# Point mutations in a nanobody designed against chloroplast IF-1

The starting design is a 118-residue nanobody (VHH) modelled against the chloroplastic translation initiation factor IF-1.

Target: MEKQNLIDMEGVVTESLPNAMFRVCLDNGCQVLTHISGKIRRNYIRILPGDRVKVELSPYDLTKGRITYRLRTKSSNP

Starting design: QVQLVESGGGLVQAGGSLRLSCAASGSLASMNMVGWYRQAPGKQRDFLAVISNRGITYYADSVKGRFTISRDNAKNTAYLQMNSLKVEDTAVYYCAAFRSGSGSSSYWGQGTQVTVSS

Co-folded model of the target and the binder:
């Protein structure tokens, strides 16, 4: 669980799923299944398809990760 | 189902180089990401590097500039080129392959020992 073992990548959200989960297409071309971090949830940050996000991948399962930042929203969100 | 077998480990002097191979029994091309990890006795397994099926790489800071990951889908093999080896690089090295999408899968090799002597 130490931060030095986390893998940080950027990508674009491709799909919203139930229970605050999202598919993200990472810049390396791979889709991963993510959930939002507590920070995202506590700050009421809305994640939508098209948004650019930072993802922390599990070092033990690179197909799963956690959205930690919304870097850029591409749509005309209110 | 994919099986992974690492090879190329051994004893090497500090400052030396070593190339590890990861041969897949199934299609490596179908794996979205292939990665290398290591684990020293009594320590957590460390991520080292990953390469996507598009050839885009990502490295842990501890090995950036010294290690190079590559894959050769025609040979169904991934590689880790390790240069400027240090005693601290002594560990069991594992290859892993990940298929992402709607049904994710992960596969791990049994590991190959690398020992760096001073």
């Amino acid at each position: 669980m130490e931060k030095q073992n986390l893998i940080d990548m950027e990508g674009v959200v491709t799909e919203s799923l139930p229970n605050a989960m999202f598919r993200v297409c990472l810049d390396n071309g791979c889709q991963v299944l993510t959930h939002i971090s507590g920070k995202i949830r506590r700050n009421y940050i809305r994640i939508l398809p098209g948004d650019r996000v930072k993802v922390e991948l599990s070092p033990y399962d690179l197909t799963k990760g956690r959205i930690t930042y919304r870097l850029r929203t591409k749509s005309s969100n209110p | 189902q994919v099986q992974l077998v690492e090879s190329g480990g051994g004893l090497v002097q500090a400052g030396g180089s070593l190339r590890l191979s990861c041969a897949a029994s199934g299609s490596l091309a179908s794996m979205n990401m292939v990665g290398w990890y290591r684990q020293a006795p009594g320590k957590q397994r460390d991520f080292l590097a990953v390469i996507s099926n598009r050839g885009i790489t990502y490295y842990a800071d501890s090995v950036k500039g010294r290690f190079t990951i590559s894959r050769d889908n025609a040979k169904n093999t991934a590689y880790l080129q390790m240069n400027s080896l240090k005693v601290e690089d002594t560990a069991v090295y594992y290859c892993a392959a990940f298929r992402s999408g709607s049904g994710s899968s992960s596969y791990w090799g049994q590991g190959t020992q690398v020992t760096v002597s001073s």

Residues are numbered sequentially along each chain, without an antibody numbering scheme. All structures and changes in binding are computed, not measured.

The binder covers a patch of strands and loops. CDR1 rests on target Cys30 and Leu62, CDR2 spans target Ile7 to Met9, Asn28, Gly29 and Leu62, and CDR3 meets target Gln31 and Asp61 to Thr63. Framework Tyr37 and Phe47 touch target Pro59 and Ile7, respectively. Each mutant is compared with the parent, the best design up to that point.

## 1. S52A/S105D

Ser52 (CDR2) lies against target Asn28 and hydrogen-bonds to its backbone, while Ser105 (CDR3) grazes target Thr63. The pair appears to compromise predicted binding, and the mutant has no reliable pose. Losing the Ser52 hydroxyl may contribute, but the mutations are not separated here.

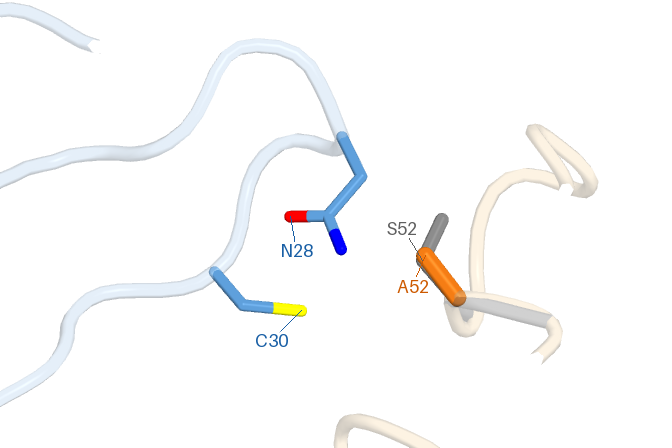
S52A on the parent's pose near Asn28 and Cys30, with the old side chain gray, the new one orange and target residues blue. Here and below, any dashes link polar atoms that lie close in one sampled model; the text counts only contacts that most of the models share.

## 2. S100A

Ser100 (CDR3) hydrogen-bonds to the backbone of target Gln31 and touches Thr63. The model reports greatly impaired binding, with no dependable placement. Alanine lacks the hydroxyl, suggesting that a polar link to the target backbone matters here.

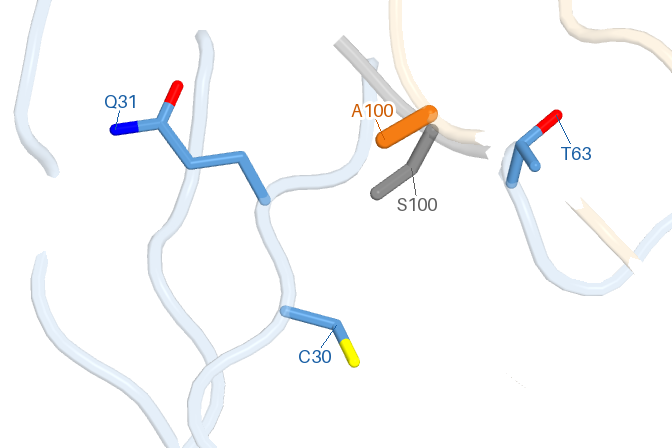
S100A on the parent's pose, with target Cys30, Gln31 and Thr63.

## 3. S100K

Lysine replaces the same serine beside target Gln31 and Thr63. Computationally, the mutant binds less well than the parent, and its pose is uncertain. A long, flexible, charged side chain may be a poor substitute for a short hydrogen bond.

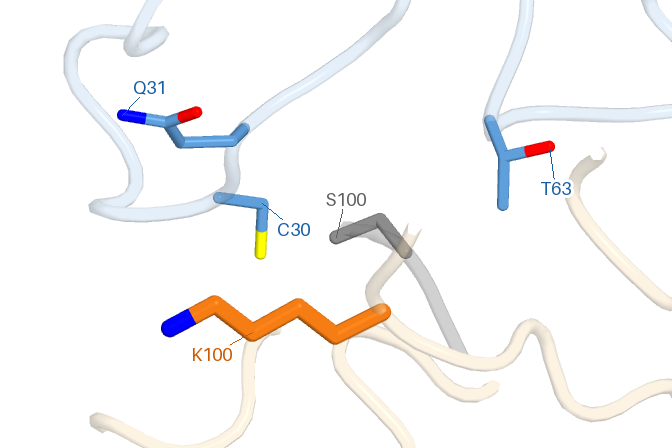
S100K on the parent's pose, with target Cys30, Gln31 and Thr63.

## 4. T57P/S100H

Thr57 (CDR2) has no persistent target contact, and Ser100 bonds to the target's Gln31 backbone. With both replaced, predicted binding goes up, and this mutant becomes the parent. His100 packs against target Val32 and Thr63 and hydrogen-bonds to the Leu62 backbone. Its ring plausibly adds surface while preserving a polar link, although Pro57, still out of contact, could help by stiffening CDR2.

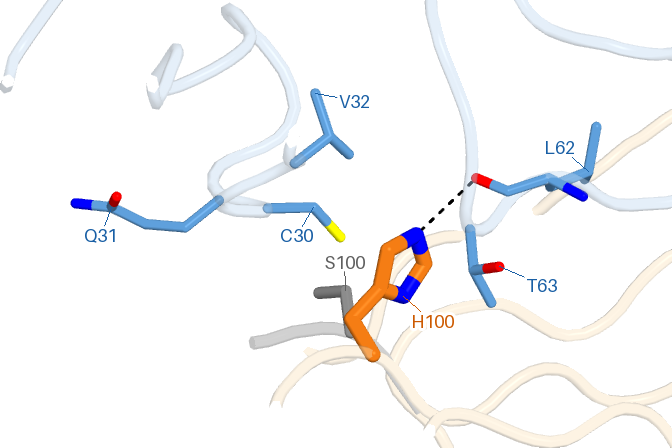
S100H with target Cys30, Gln31, Val32, Leu62 and Thr63.

## 5. I56H/F98W

Ile56 (CDR2) rests on target Asn28, and Phe98 (CDR3) on target Asp61 and Leu62. The pair is expected to weaken binding sharply, and no trustworthy pose emerges. Either new ring could crowd its site.

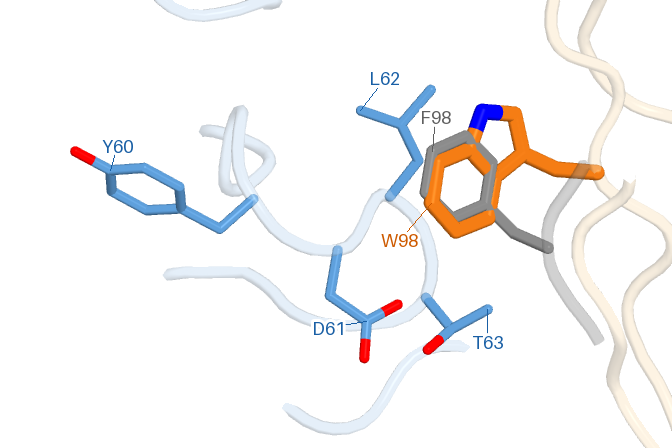
F98W with target Tyr60, Asp61, Leu62 and Thr63.

## 6. N53H

Asn53 (CDR2) only brushes target Cys30. In the calculations, histidine appears to boost binding, and it is carried forward. His53 packs against target Gly29 and Cys30, probably because its flat ring can cover the backbone left accessible by glycine.

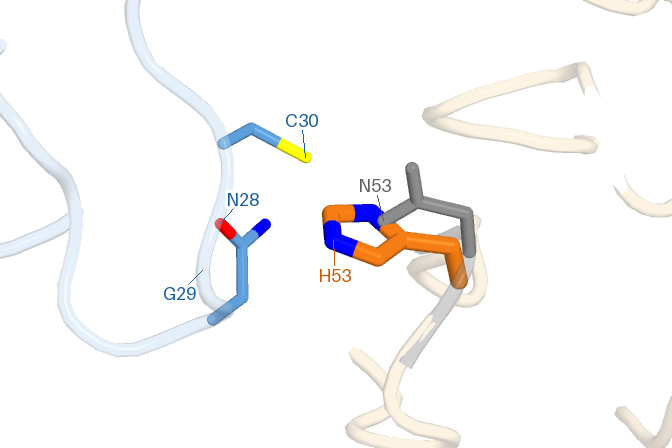
N53H with target Asn28, Gly29 and Cys30.

## 7. S52A

This mutation, now alone, removes the hydroxyl that bonds to the backbone of target Asn28. The model gives severely impaired binding and no settled pose. So small a change implicates the hydrogen bond as an anchor for CDR2.

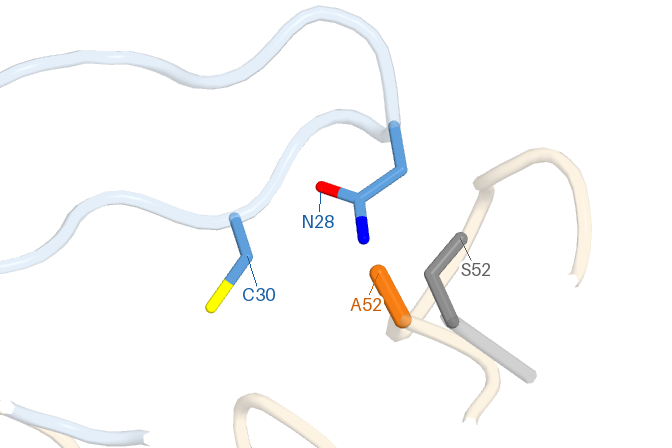
S52A with target Asn28 and Cys30.

## 8. R99N/H100Y

In CDR3, Arg99 skims target Thr63, while His100 touches Val32 and Thr63 and bonds to the Leu62 backbone. Computed binding compares unfavorably with the parent's. Asn99 remains marginal, and Tyr100 keeps the histidine's contacts while extending to target Cys30 and Gln31. The contacts do not explain the decline.

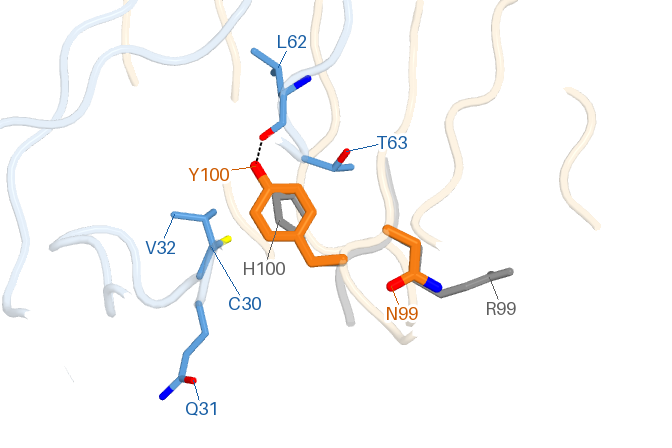
R99N/H100Y with target Cys30, Gln31, Val32, Leu62 and Thr63.

## 9. R99Q

Glutamine replaces Arg99, which hardly reaches target Thr63. Predicted binding stays about the same, and the parent is retained. Gln99 is equally peripheral, so the positive charge seems dispensable.

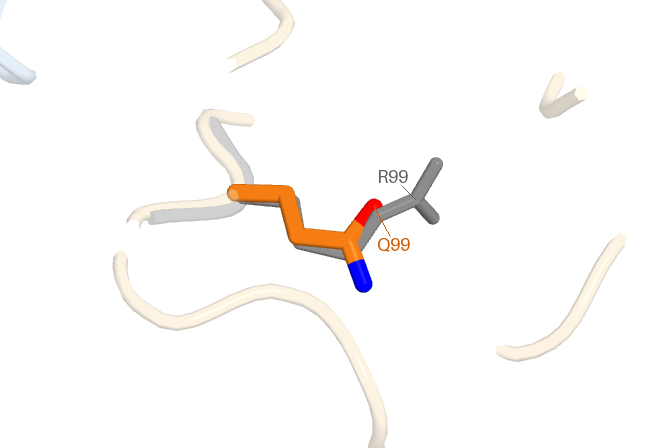
R99Q, with no target residue close enough to be drawn.

## 10. M33E/H100A

Met33 (CDR1) packs against target Cys30 and Leu62, and His100 engages target Val32, Leu62 and Thr63. The pair is expected to weaken binding greatly, leaving the pose unresolved. Glutamate brings charge to a nonpolar patch and alanine forfeits both ring and hydrogen bond, so either could be responsible.

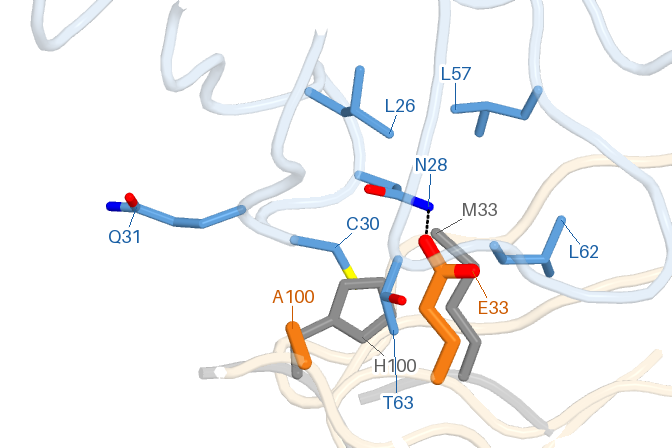
M33E/H100A with nearby target residues, including Cys30, Leu57, Leu62 and Thr63.

## 11. S52R/F98L

Ser52 bonds to the backbone of target Asn28, and Phe98 lies on target Leu62. The pair appears to compromise modelled binding severely, with no credible pose. Arginine may be too large for the serine's site, and leucine gives up an aromatic face, but their effects cannot be separated.

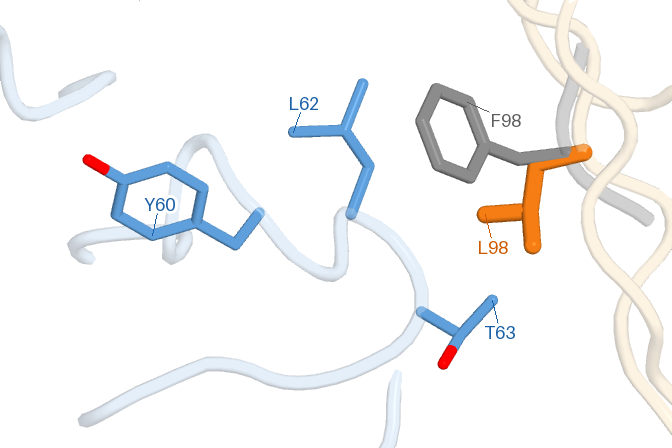
F98L on the parent's pose, with target Tyr60, Leu62 and Thr63.

## 12. Y58R

Tyr58 (CDR2) lies along target Ile7, Asp8 and Met9 and hydrogen-bonds to the Asp8 backbone. The prediction is impaired binding. Arg58 keeps that bond and the Met9 contact but no longer packs on Ile7 or Asp8, and binder Phe47 loses its backbone bond to target Asn5. A ring probably covers this strand better.

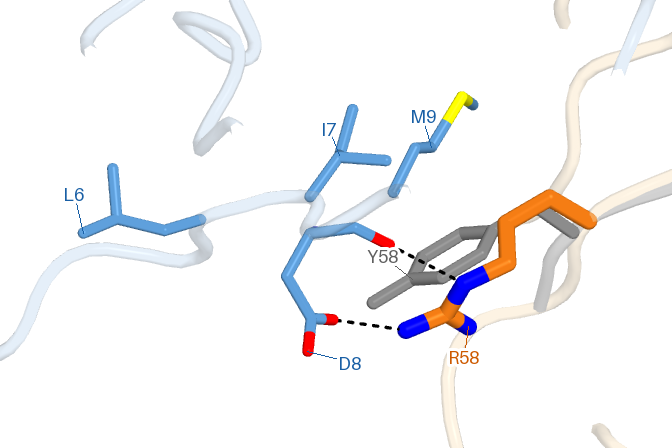
Y58R with target Leu6, Ile7, Asp8 and Met9.

## 13. G55E/S106N

Neither Gly55 (CDR2) nor Ser106 (CDR3) touches the target consistently. Computationally, the mutant binds better and becomes the parent. Asn106 hydrogen-bonds to target Asp61, and the backbone of binder Arg45 gains a bond to target Tyr60. An amide suits a carboxylate partner and may explain the gain, though Glu55, which makes no lasting contact, could contribute indirectly.

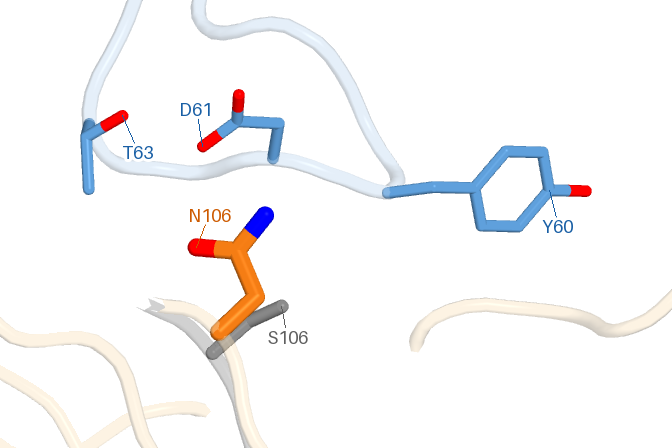
S106N with target Tyr60, Asp61 and Thr63.

## 14. Y58I

In this parent, Tyr58 bonds to the backbone at target Leu6 and Asp8 and covers Ile7 to Met9. With isoleucine, predicted binding drops steeply. Only the Met9 contact survives. The larger loss than with arginine suggests that backbone hydrogen bonding matters alongside packing, although the parents differ.

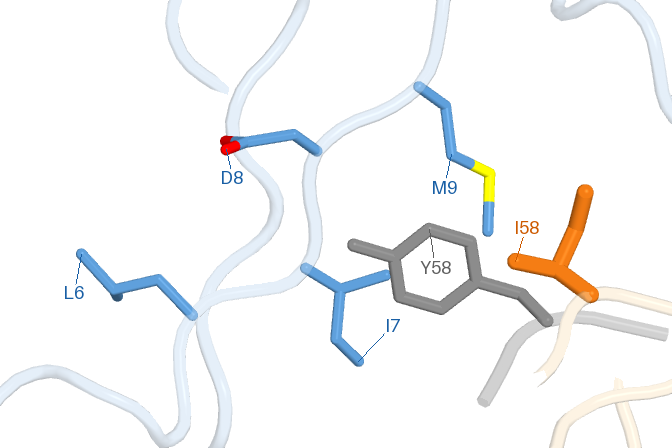
Y58I with target Leu6, Ile7, Asp8 and Met9.

## 15. S52D/I56T

Both Ser52 and Ile56 rest on target Asn28, with the serine bonded to its backbone. The pair is expected to weaken binding. Asp52 hydrogen-bonds to Asn28, but Thr56 loses contact, binder His53 leaves target Gly29 and Cys30, and the Arg45 bond to target Tyr60 disappears. CDR1 gains packing on target Met9, Cys30 and Leu57, apparently too little to compensate.

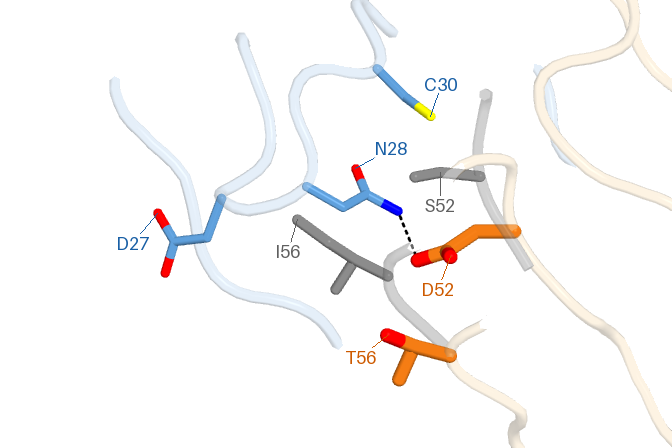
S52D/I56T with target Asp27, Asn28 and Cys30.

## 16. F98V/N106G

Phe98 packs against target Asp61 and Leu62, and Asn106 bonds to Asp61. The pair appears to compromise predicted binding heavily. Val98 touches Leu62 and Thr63 instead, and Gly106 is disengaged, so neither holds Asp61. Binder Arg45, Arg54 and His100 also lose contacts with target Tyr60, Gly29 and Val32, respectively, suggesting wider loosening.

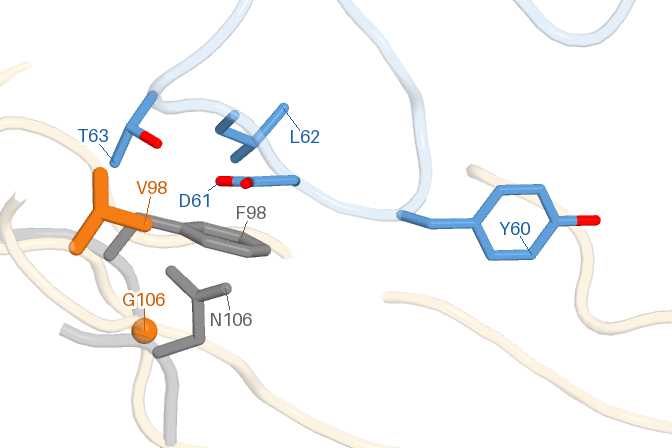
F98V/N106G with target Tyr60, Asp61, Leu62 and Thr63.

## 17. H53N/Y58I

His53 covers target Gly29 and Cys30, and Tyr58 engages target Leu6 to Met9. Modelled binding is strongly impaired. Asn53 has no stable contact, Ile58 retains only Met9, and binder Asn106 and Trp108 release target Asp61 and Tyr60. Y58I alone already causes a large predicted loss, so the reversion's share is unclear.

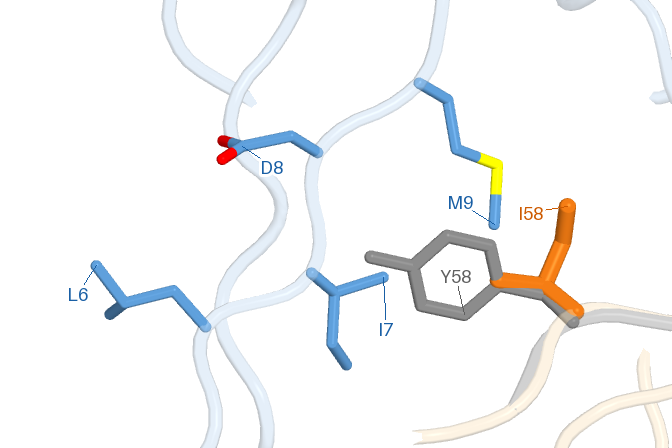
Y58I with target Leu6, Ile7, Asp8 and Met9.

## 18. N106D

Aspartate replaces the asparagine bonded to target Asp61. Computationally, the mutant binds far less well than the parent. Asp106 loses contact, as do binder Phe98 with target Asp61 and binder Trp108 with target Tyr60, while binder Phe47 gains target Pro59. The likely cause is the exchange of a hydrogen-bond donor for a charge that repels Asp61.

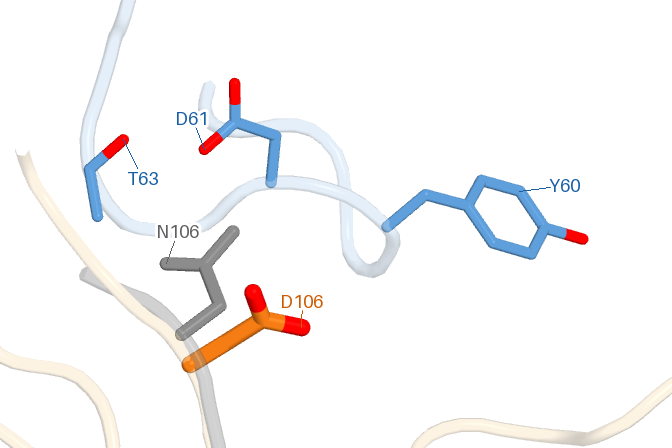
N106D with target Tyr60, Asp61 and Thr63.

## 19. I56V/F98Y

Ile56 touches target Asn28, and Phe98 touches target Asp61 and Leu62. With both changed, predicted binding goes down. Val56 and Tyr98 preserve these contacts, and Tyr98 adds Thr63, but binder Asn106 and Trp108 lose target Asp61 and Tyr60. The added hydroxyl may disturb its neighbors, though a role for Val56 is not excluded.

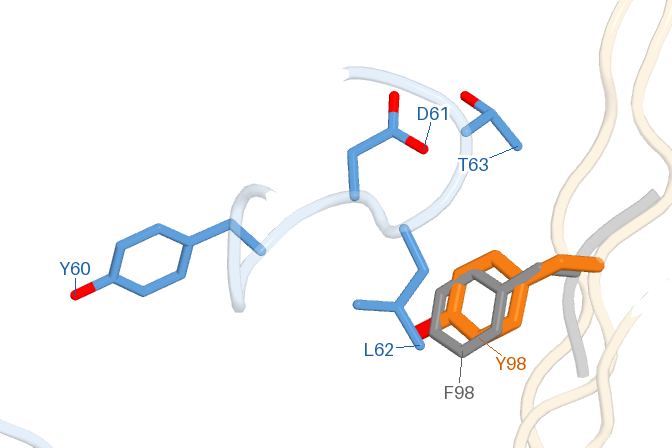
F98Y with target Tyr60, Asp61, Leu62 and Thr63.

## What the predictions favor

The best design is mutant 13, which carries N53H/G55E/T57P/S100H/S106N. It is predicted to bind far better than the starting design, with a confidently modelled interface.

Final design: QVQLVESGGGLVQAGGSLRLSCAASGSLASMNMVGWYRQAPGKQRDFLAVISHREIPYYADSVKGRFTISRDNAKNTAYLQMNSLKVEDTAVYYCAAFRHGSGSSNYWGQGTQVTVSS

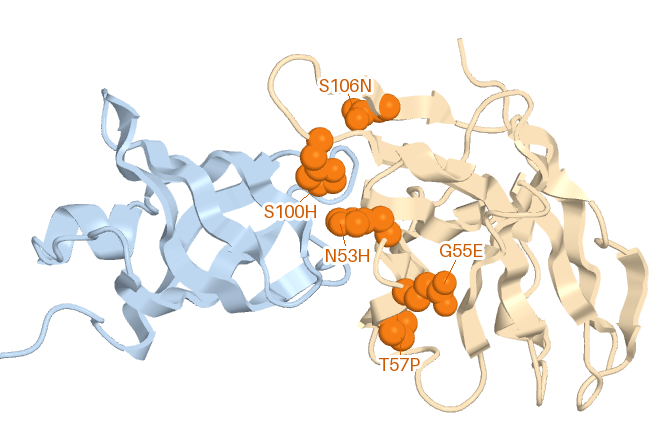
The final complex, with the target pale blue, the binder pale orange and side chains that differ from the start as orange spheres.

The predictions favor a binder that combines packing with hydrogen bonds to the target's backbone. Tyr58 supplies both along target Leu6 to Met9. The target's Asn28 to Cys30 stretch suits a small hydroxyl at binder position 52 and a histidine ring at 53. Histidine also does best at 100, bridging target Val32, Leu62 and Thr63, while target Asp61 suits a neutral donor such as Asn106; both arrive alongside other mutations.

Met33 and Phe98 supply nonpolar packing around target Leu62, and Ile56 covers target Asn28. Every mutant altering them fares worse, although none is tested alone. Position 99 tolerates glutamine. The clearest things to avoid are removing the hydroxyl at 52, replacing the tyrosine at 58 with arginine or isoleucine, placing alanine or lysine at 100, and putting a negative charge at 106, opposite target Asp61.